# A nanobody against an auxin-binding protein, mutation by mutation

The target, an auxin-binding protein from Pseudomonadota: MNSENMTVDVSPEQKSTWGNFVVRLDHGTDTLPLNKMHKCTIEIVDKEGNPVDGAMIMVDGGMPAHGHGLPTVPKVTKNLGSGKYLVEGIKFSMPGMWQLTFHIHVNDEKDVVIFNFKV

The starting nanobody: QVQLVESGGGLVQAGGTLKLSCAASGSIEGIYEMAWYRQAPGKQRELVASILRYGSTFYADSVKGRFTISKDNAENTLYLRMNSLKPEDTAVYYCKAERLDRRLVYAYWGQGTQVTVSS

Computed backbone of the complex, before any changes:
């Protein structure tokens, strides 16, 4: 995992690792704040392109190269409907490459999606 | 290849405590999630608790406040401390690890350890 950061995909749209979902992440701004609390929206659709409502979503994140986590505890705070979820409590405390991972549970389906950020 | 070996199961009276351990060995780089699942006879295997690469933890509603998941990165060992055990917690408990290797995802399961809670 850490050995792959040389050619890092920073796309705001990612397919989940088991292939069950496509997730789009939107910060609402063009620039990511350094060492400042912020939030984002994620949109989850399934293989057929339908919005995924009712997901339980767990958030994790850190710096792969340094092996440490976020200084905060980000989480989903609102279900916005139509497969969209508000994520609050994000803070990239230093410059470099960060990851956010979203662990998605829907009924019997479990999957994970990984987003990379250059801050 | 990851190997997972569970221990710590047994027979305990309702209200009692058990601590499960899961030792991980092999190609453990790239593990992004470790979890405890359980399966009662005739039931589907269900998630109990998980711990993510950067330390975030999550619990099923049925065990929240009673169970604590943790890991020791130096010993590569996952733990589940189970307090206030109920007969409904009776199940085989399985350790699971998920690993990402560049373009492939892998899931590994332990053999399971029986937990029996008598009334």
């Amino acid at each position: 995992m850490n050995s792959e950061n040389m050619t890092v995909d920073v796309s705001p749209e990612q397919k989940s690792t088991w292939g069950n979902f496509v997730v789009r992440l939107d910060h609402g701004t063009d620039t990511l704040p350094l060492n400042k609390m912020h939030k984002c929206t994620i949109e989850i659709v399934d293989k057929e392109g339908n919005p995924v409502d009712g997901a339980m979503i767990m958030v994790d994140g850190g710096m792969p190269a340094h092996g440490h986590g976020l200084p905060t505890v980000p989480k989903v705070t609102k279900n916005l409907g139509s497969g969209k979820y508000l994520v609050e409590g994000i803070k990239f405390s230093m410059p470099g490459m960060w990851q956010l991972t979203f662990h998605i549970h829907v009924n019997d389906e479990k999957d994970v999606v990984i987003f990379n950020f250059k801050v | 290849q990851v190997q997972l070996v569970e221990s710590g199961g047994g027979l305990v009276q309702a209200g009692g405590t058990l601590k499960l351990s899961c030792a991980a060995s092999g190609s453990i780089e790239g593990i992004y999630e470790m979890a405890w699942y359980r399966q009662a006879p005739g039931k589907q295997r269900e998630l109990v608790a998980s711990i993510l690469r950067y330390g975030s933890t999550f619990y099923a509603d049925s065990v929240k406040g009673r169970f604590t998941i943790s890991k020791d990165n130096a010993e590569n060992t996952l733990y589940l401390r189970m307090n206030s055990l109920k007969p409904e917690d009776t199940a085989v408990y399985y350790c699971k690890a998920e690993r990402l290797d560049r373009r492939l995802v892998y899931a590994y399961w332990g053999q399971g350890t029986q937990v029996t809670v008598s009334s």

The site is mostly β-strand. The nanobody's CDR2 lies along target residues Met58 to Gly62, near Gln99 and His103. CDR3 meets the target's loop residues Thr17 and Trp18, and the binder's Glu33 and Glu98 form salt bridges with target Lys110. Numbering is sequential along each chain, without an antibody scheme.

Every structure and binding outcome here is computed rather than measured. Each round mutates the best design so far, the template, and is compared with it.

## Round 1: p.Leu52Arg + p.Tyr54Phe

Should p.Leu52Arg + p.Tyr54Phe be adopted, the target is predicted to be held far more weakly. In the template, CDR2's Leu52 rests against target Asp60 and His103, while Tyr54 lies over Asp60 to Met63 and hydrogen-bonds to Gln99. The variant has no reliable pose. Crowding in a charge or deleting the hydroxyl could each be responsible, and both mutations are dropped.

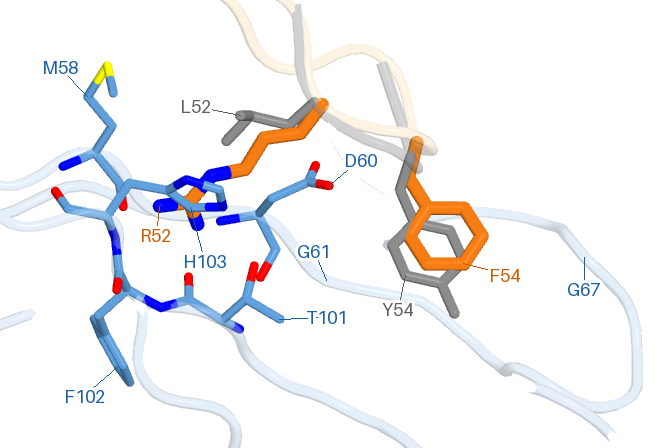
Close-up of p.Leu52Arg + p.Tyr54Phe laid onto the template's pose near target Met58, Asp60 and His103, with old side chains gray, new ones orange and target residues blue. Each close-up shows one of several predicted models, with close polar atoms joined by dashes; the text counts only contacts that most of the models share.

## Round 2: p.Tyr106Trp

For p.Tyr106Trp, the prediction is binding no different from the template's. CDR3's Tyr106 has no lasting contact with the target, and the larger indole only grazes target Trp18. An unfavorable approach between binder Lys96 and target Lys110 disappears, without evident benefit. Tyr106 stays.

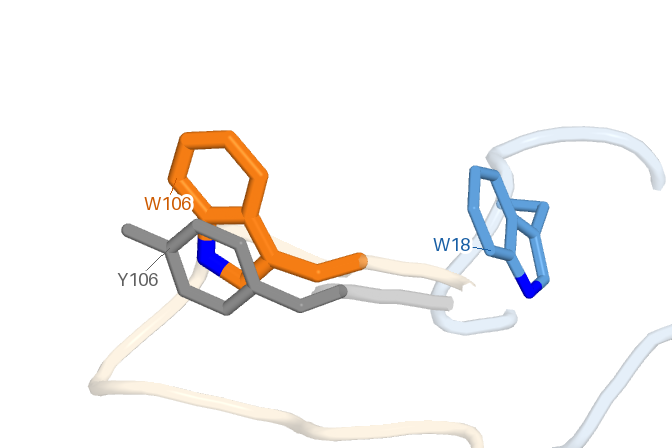
p.Tyr106Trp beside target Trp18.

## Round 3: p.Val105Gln

After p.Val105Gln, the modelled interface is more stable. Val105 in CDR3 touches target Thr17 and Trp18, whereas glutamine lies against Trp18 alone. The pose shifts, bringing binder Leu100 onto target Val112 and taking binder Glu33 off target His103. The gain may come from this reseating more than from any one contact. Gln105 enters the template.

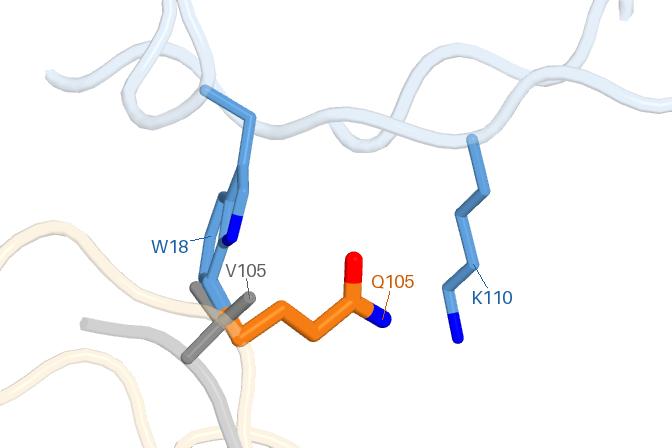
p.Val105Gln with target Trp18 and Lys110, the earlier binder laid onto the variant's pose.

## Round 4: p.Tyr54Asp

The predicted affinity of p.Tyr54Asp comes out far behind the template's. The tyrosine covers target Asp60, Gly61, Gly62, Pro64 and Gly69 and hydrogen-bonds to Gln99; with aspartate, no dependable pose emerges. Glycines leave backbone exposed for a flat ring to lie on. A short carboxylate probably cannot cover it, and may also repel Asp60. Tyr54 is kept.

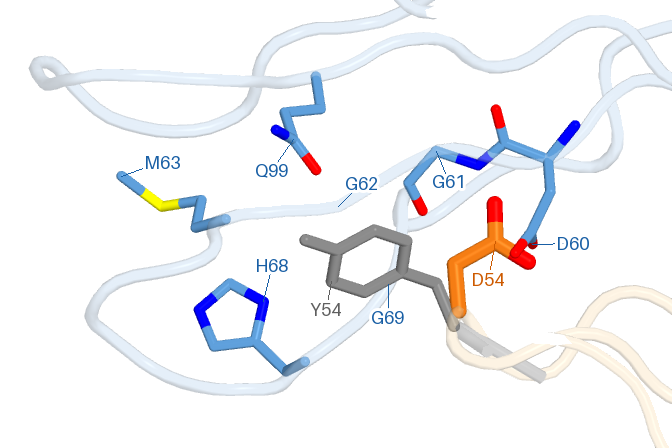
p.Tyr54Asp on the template's pose, with target Asp60 to Met63 and Gln99.

## Round 5: p.Tyr32Phe + p.Gln105Glu

Given p.Tyr32Phe + p.Gln105Glu, the model expects essentially unaltered binding. CDR1's Tyr32 only brushes target His103 and Ile114, while phenylalanine settles against Trp18, His103 and Val112. Meanwhile, Glu105 gives up the glutamine's contact with target Trp18, and binder Leu100 leaves Val112. A hydrophobic gain may be cancelling a CDR3 loss. Neither mutation is retained.

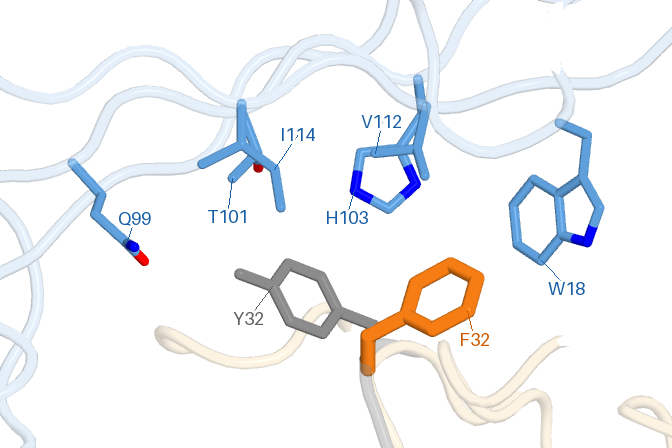
p.Tyr32Phe with target Trp18, His103, Val112 and Ile114.

## Round 6: p.Tyr54Gly + p.Gln105Val

With p.Tyr54Gly + p.Gln105Val, the modelled binder appears to hold the target far less tightly. No trustworthy pose remains. Glycine removes the ring from the target's glycine-rich patch, along with the bond to Gln99, and valine replaces the glutamine lying on target Trp18. Since the starting design docks with Val105, losing the tyrosine is the likelier main cause. The template stands.

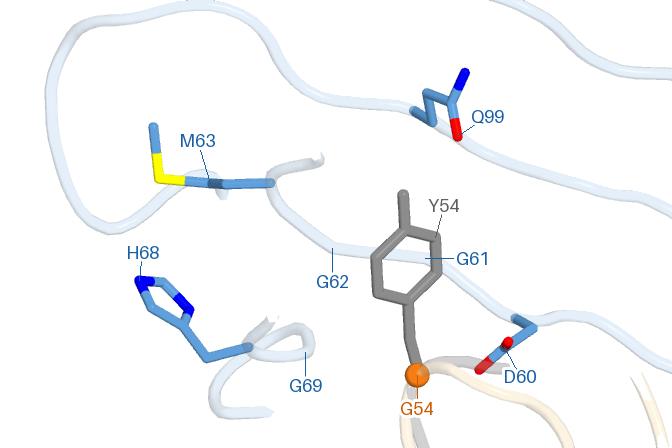
p.Tyr54Gly on the template's pose, with target Asp60 to Met63 and Gln99.

## Round 7: p.Arg53Lys

With p.Arg53Lys in place, the target should be held about equally tightly, by prediction. This CDR2 residue hydrogen-bonds to target Asp60 through its own backbone, which lysine does just as arginine does. The guanidinium group seems to add nothing special, and Arg53 remains.

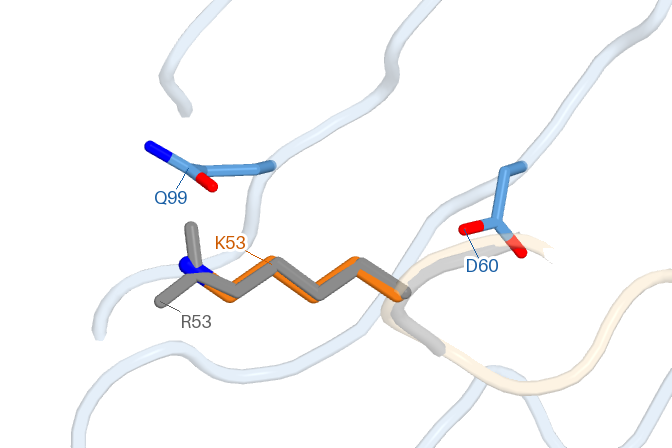
p.Arg53Lys near target Asp60 and Gln99.

## Round 8: p.Tyr54Leu

The mutation p.Tyr54Leu makes the binder's computed hold on the target much weaker, and it yields no convincing pose. Leucine is hydrophobic, but it lacks both a flat face for target Gly61 and Gly62 and a hydroxyl for Gln99. Greasy bulk alone apparently cannot replace the tyrosine, which stays.

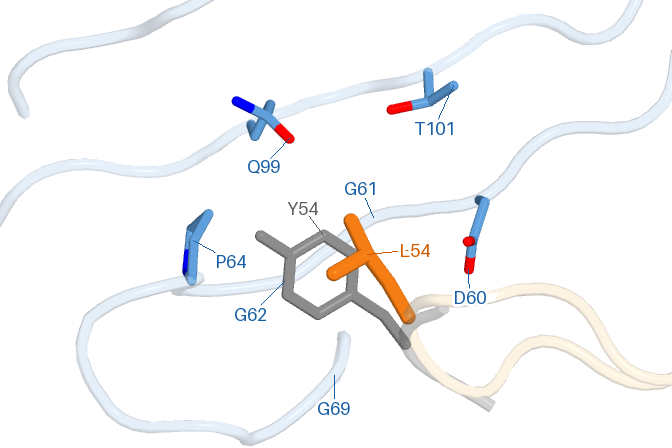
p.Tyr54Leu with target Asp60 to Gly62, Pro64 and Gln99.

## Round 9: p.Leu52Phe

The interface after p.Leu52Phe is predicted to be more stable. Phenylalanine keeps the leucine's contacts with target Asp60 and His103 and also reaches Met58. Methionine pairs well with aromatic rings, so the gain plausibly reflects fuller coverage of the strand surface. Phe52 is carried forward.

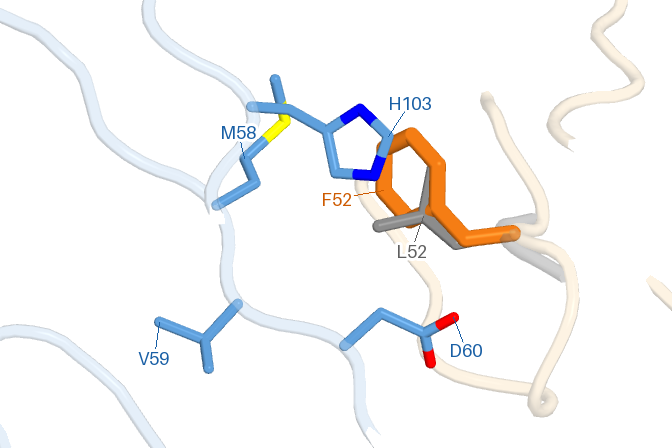
p.Leu52Phe against target Met58, Asp60 and His103.

## Round 10: p.Tyr32Gln + p.Arg103Gly

In computed affinity, p.Tyr32Gln + p.Arg103Gly comes out ahead. Binder Tyr32 has no persistent contact in this template, and glutamine merely skims target Thr101, His103 and Ile114. Binder position 103, in CDR3, stays off the target as either residue.

The clearer changes lie elsewhere: binder Glu98 hydrogen-bonds to target Trp18, and Gln105 both touches and hydrogen-bonds to Thr17, although Leu100 leaves Val112. CDR3 may be settling differently, but neither mutation can be credited alone. Both join the template.

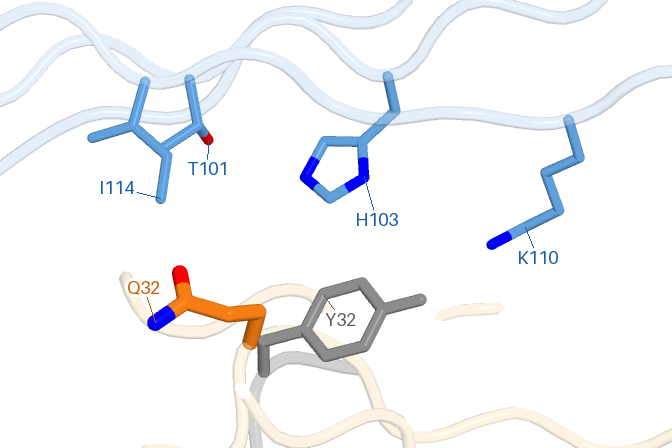
p.Tyr32Gln near target Thr101, His103 and Ile114.

## Round 11: p.Phe52Leu + p.Gln105Val

Given p.Phe52Leu + p.Gln105Val, the model expects greatly diminished binding. Leu52 falls short of target Met58, and Val105 keeps target Trp18 but loses Thr17. Binder Phe58 also leaves target Met56, while binder Glu98 and Ala107 lose their hold on Trp18. Both CDR2 and CDR3 loosen, consistent with undoing two earlier gains, so the reversions are discarded.

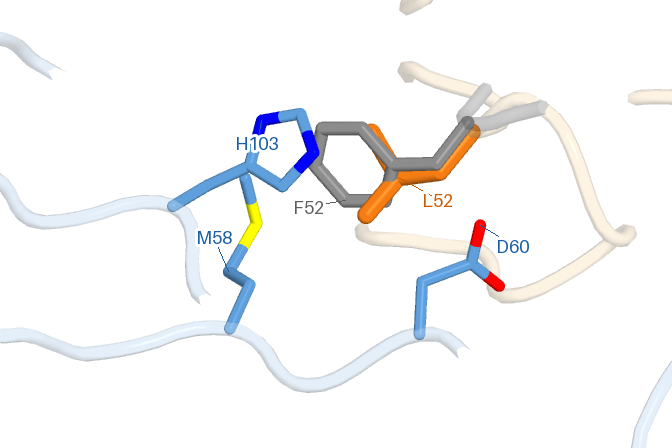
p.Phe52Leu with target Met58, Asp60 and His103.

## Round 12: p.Arg53Leu

With p.Arg53Leu, the binder appears in the model to bind about as tightly. Its backbone bond to target Asp60 survives, suggesting that the positive charge is dispensable too. Binder Glu98 now lies against target Lys110, and binder Lys96 is no longer close to that lysine, with no net effect. The template is unchanged.

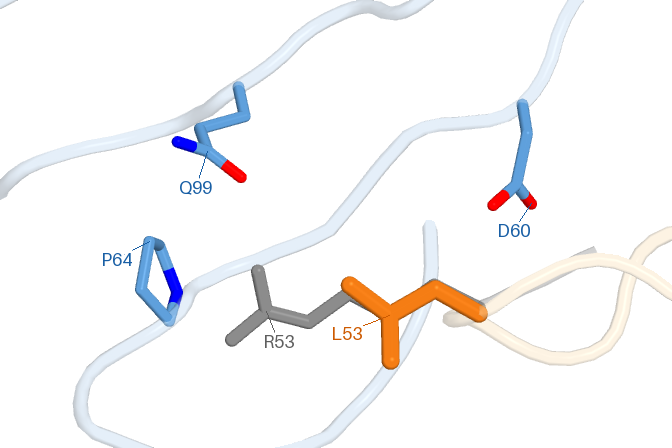
p.Arg53Leu near target Asp60, Pro64 and Gln99.

## Round 13: p.Gly55Asp + p.Ser56Asn

Should p.Gly55Asp + p.Ser56Asn be adopted, the predicted grip stays about the same. CDR2 position 55 only grazes target Asp60 as either residue. Binder Asn56 preserves the serine's bond to the backbone of target Val59 and its own backbone bond to Asp60, but loses the side-chain bond to Asp60. That bond may be expendable, or offset by the same rearrangement around target Lys110 as in round 12. Neither mutation is kept.

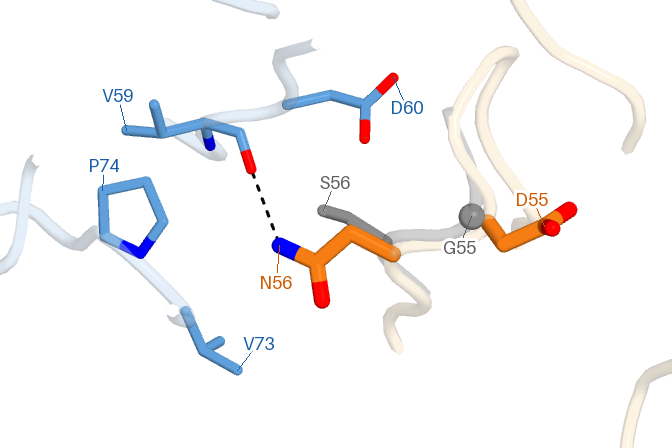
p.Gly55Asp + p.Ser56Asn near target Val59, Asp60, Val73 and Pro74.

## Round 14: p.Phe58Ala

The mutation p.Phe58Ala makes the binder bind less well in the prediction. Its Phe58, in CDR2, covers target Met56 and Met58, whereas alanine scarcely reaches Met58. Uncovering this hydrophobic patch is the likely cost, and the phenylalanine stays.

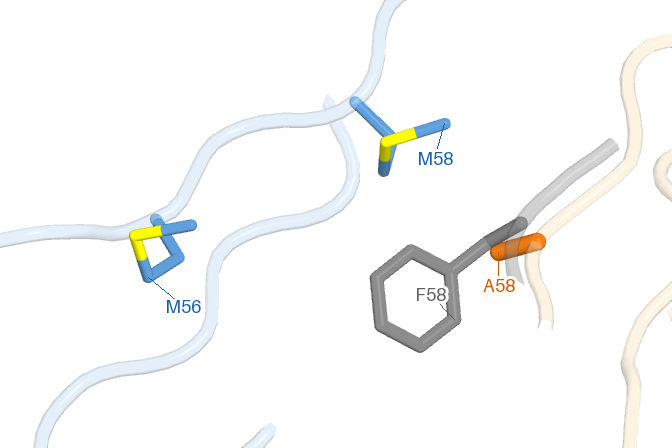
p.Phe58Ala opposite target Met56 and Met58.

## Round 15: p.Gln105Ile

After p.Gln105Ile, the computed interface is less stable. Isoleucine still touches target Thr17 and Trp18 but cannot make the glutamine's hydrogen bond to Thr17. Binder Glu98 and Ala107 also lose their contacts with Trp18. As with valine, a β-branched hydrophobic residue seems to seat CDR3 less well, so Gln105 remains.

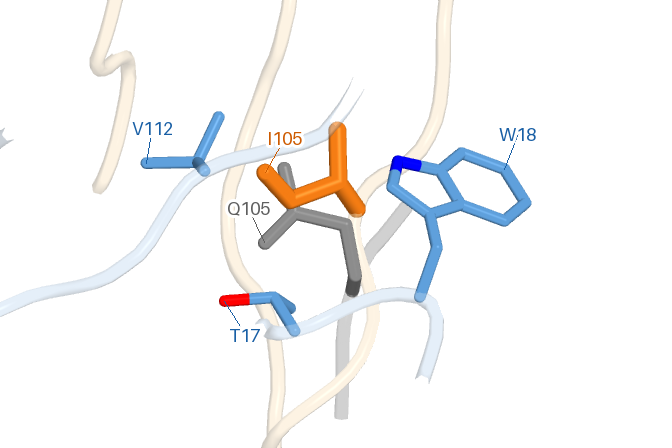
p.Gln105Ile with target Thr17, Trp18 and Val112.

## Round 16: p.Asp101Ile + p.Leu104Thr

The predicted affinity of p.Asp101Ile + p.Leu104Thr comes out ahead of the template's. Neither CDR3 position holds a contact with the target, before or after. Binder Glu98 moves against target Lys110 and binder Lys96 moves clear of it, but that also happens without benefit in rounds 12 and 13. The contacts therefore leave this gain unexplained. Both mutations are carried forward.

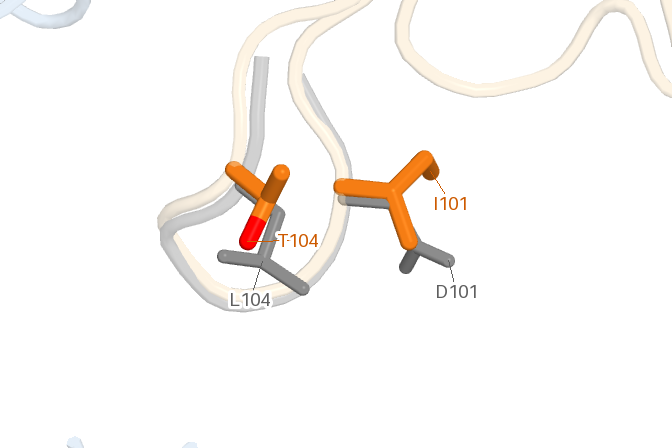
p.Asp101Ile + p.Leu104Thr, with no target residue close enough to be drawn.

## Round 17: p.Arg53Leu + p.Leu100Ile

Given p.Arg53Leu + p.Leu100Ile, the model expects diminished binding. Leu53 keeps the backbone bond to target Asp60, and CDR3's Ile100 adds target Val112 to the leucine's contact with Thr17. Binder Gln105 gains a hydrogen bond to target Trp18, but Glu98 loses its own and Ala107 leaves the ring. Since p.Arg53Leu is neutral on an earlier template, suspicion falls on the isoleucine, though it is never tested alone. Both are dropped.

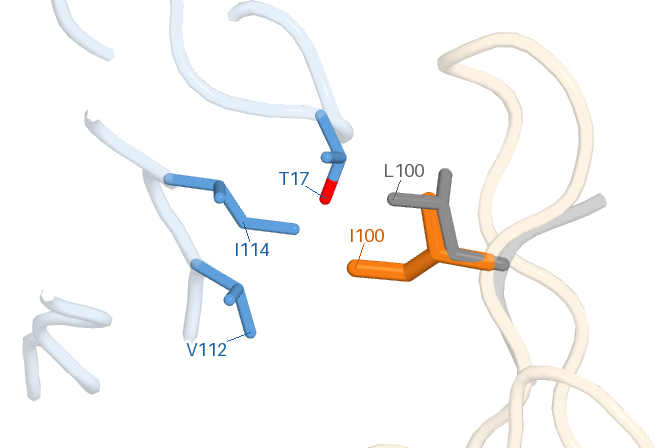
p.Leu100Ile with target Thr17, Val112 and Ile114.

## The resulting design

The best design comes from round 16 and carries p.Tyr32Gln + p.Leu52Phe + p.Asp101Ile + p.Arg103Gly + p.Leu104Thr + p.Val105Gln. It is predicted to bind far better than the starting nanobody, with a confidently modelled interface.

Its sequence: QVQLVESGGGLVQAGGTLKLSCAASGSIEGIQEMAWYRQAPGKQRELVASIFRYGSTFYADSVKGRFTISKDNAENTLYLRMNSLKPEDTAVYYCKAERLIRGTQYAYWGQGTQVTVSS

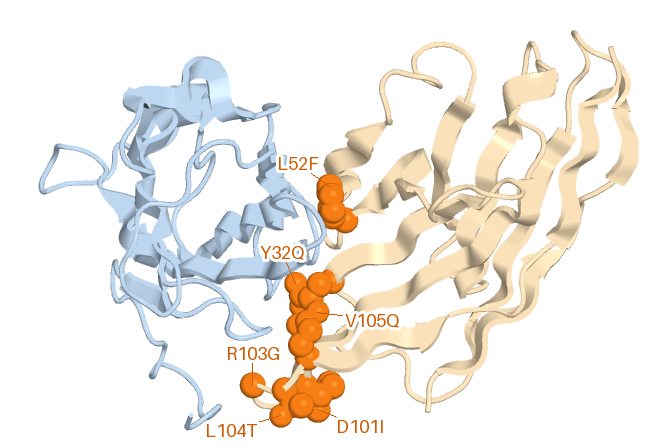
The whole final complex, target pale blue and binder pale orange, with side chains that differ from the start as orange spheres.

## What this target wants

The predictions favor an aromatic CDR2. Binder Tyr54 lies over the target's Gly61 and Gly62 and bonds to Gln99, and every variant lacking it loses a credible pose. Phenylalanines at binder positions 52 and 58 cover target Met56, Met58 and His103, and the smaller residues tried there fare worse. Binder positions 53 and 56 bond to target Asp60 through their backbones and tolerate the substitutions tried.

In CDR3, the predictions favor glutamine at position 105, against target Thr17 and Trp18, with binder Glu98 and Ala107 also engaging Trp18 and Leu100 resting on Thr17. Binder Glu33 and Glu98 pair with target Lys110, though neither is tested by mutation. Gln32, Ile101, Gly103 and Thr104 in the binder arrive in favorable pairs, with their individual roles unresolved.

The models argue against replacing binder Tyr54, shrinking either CDR2 phenylalanine, or putting a β-branched hydrophobic residue at position 105. They also disfavor changes that pull binder Glu98 and Ala107 off target Trp18, even when new contacts appear elsewhere.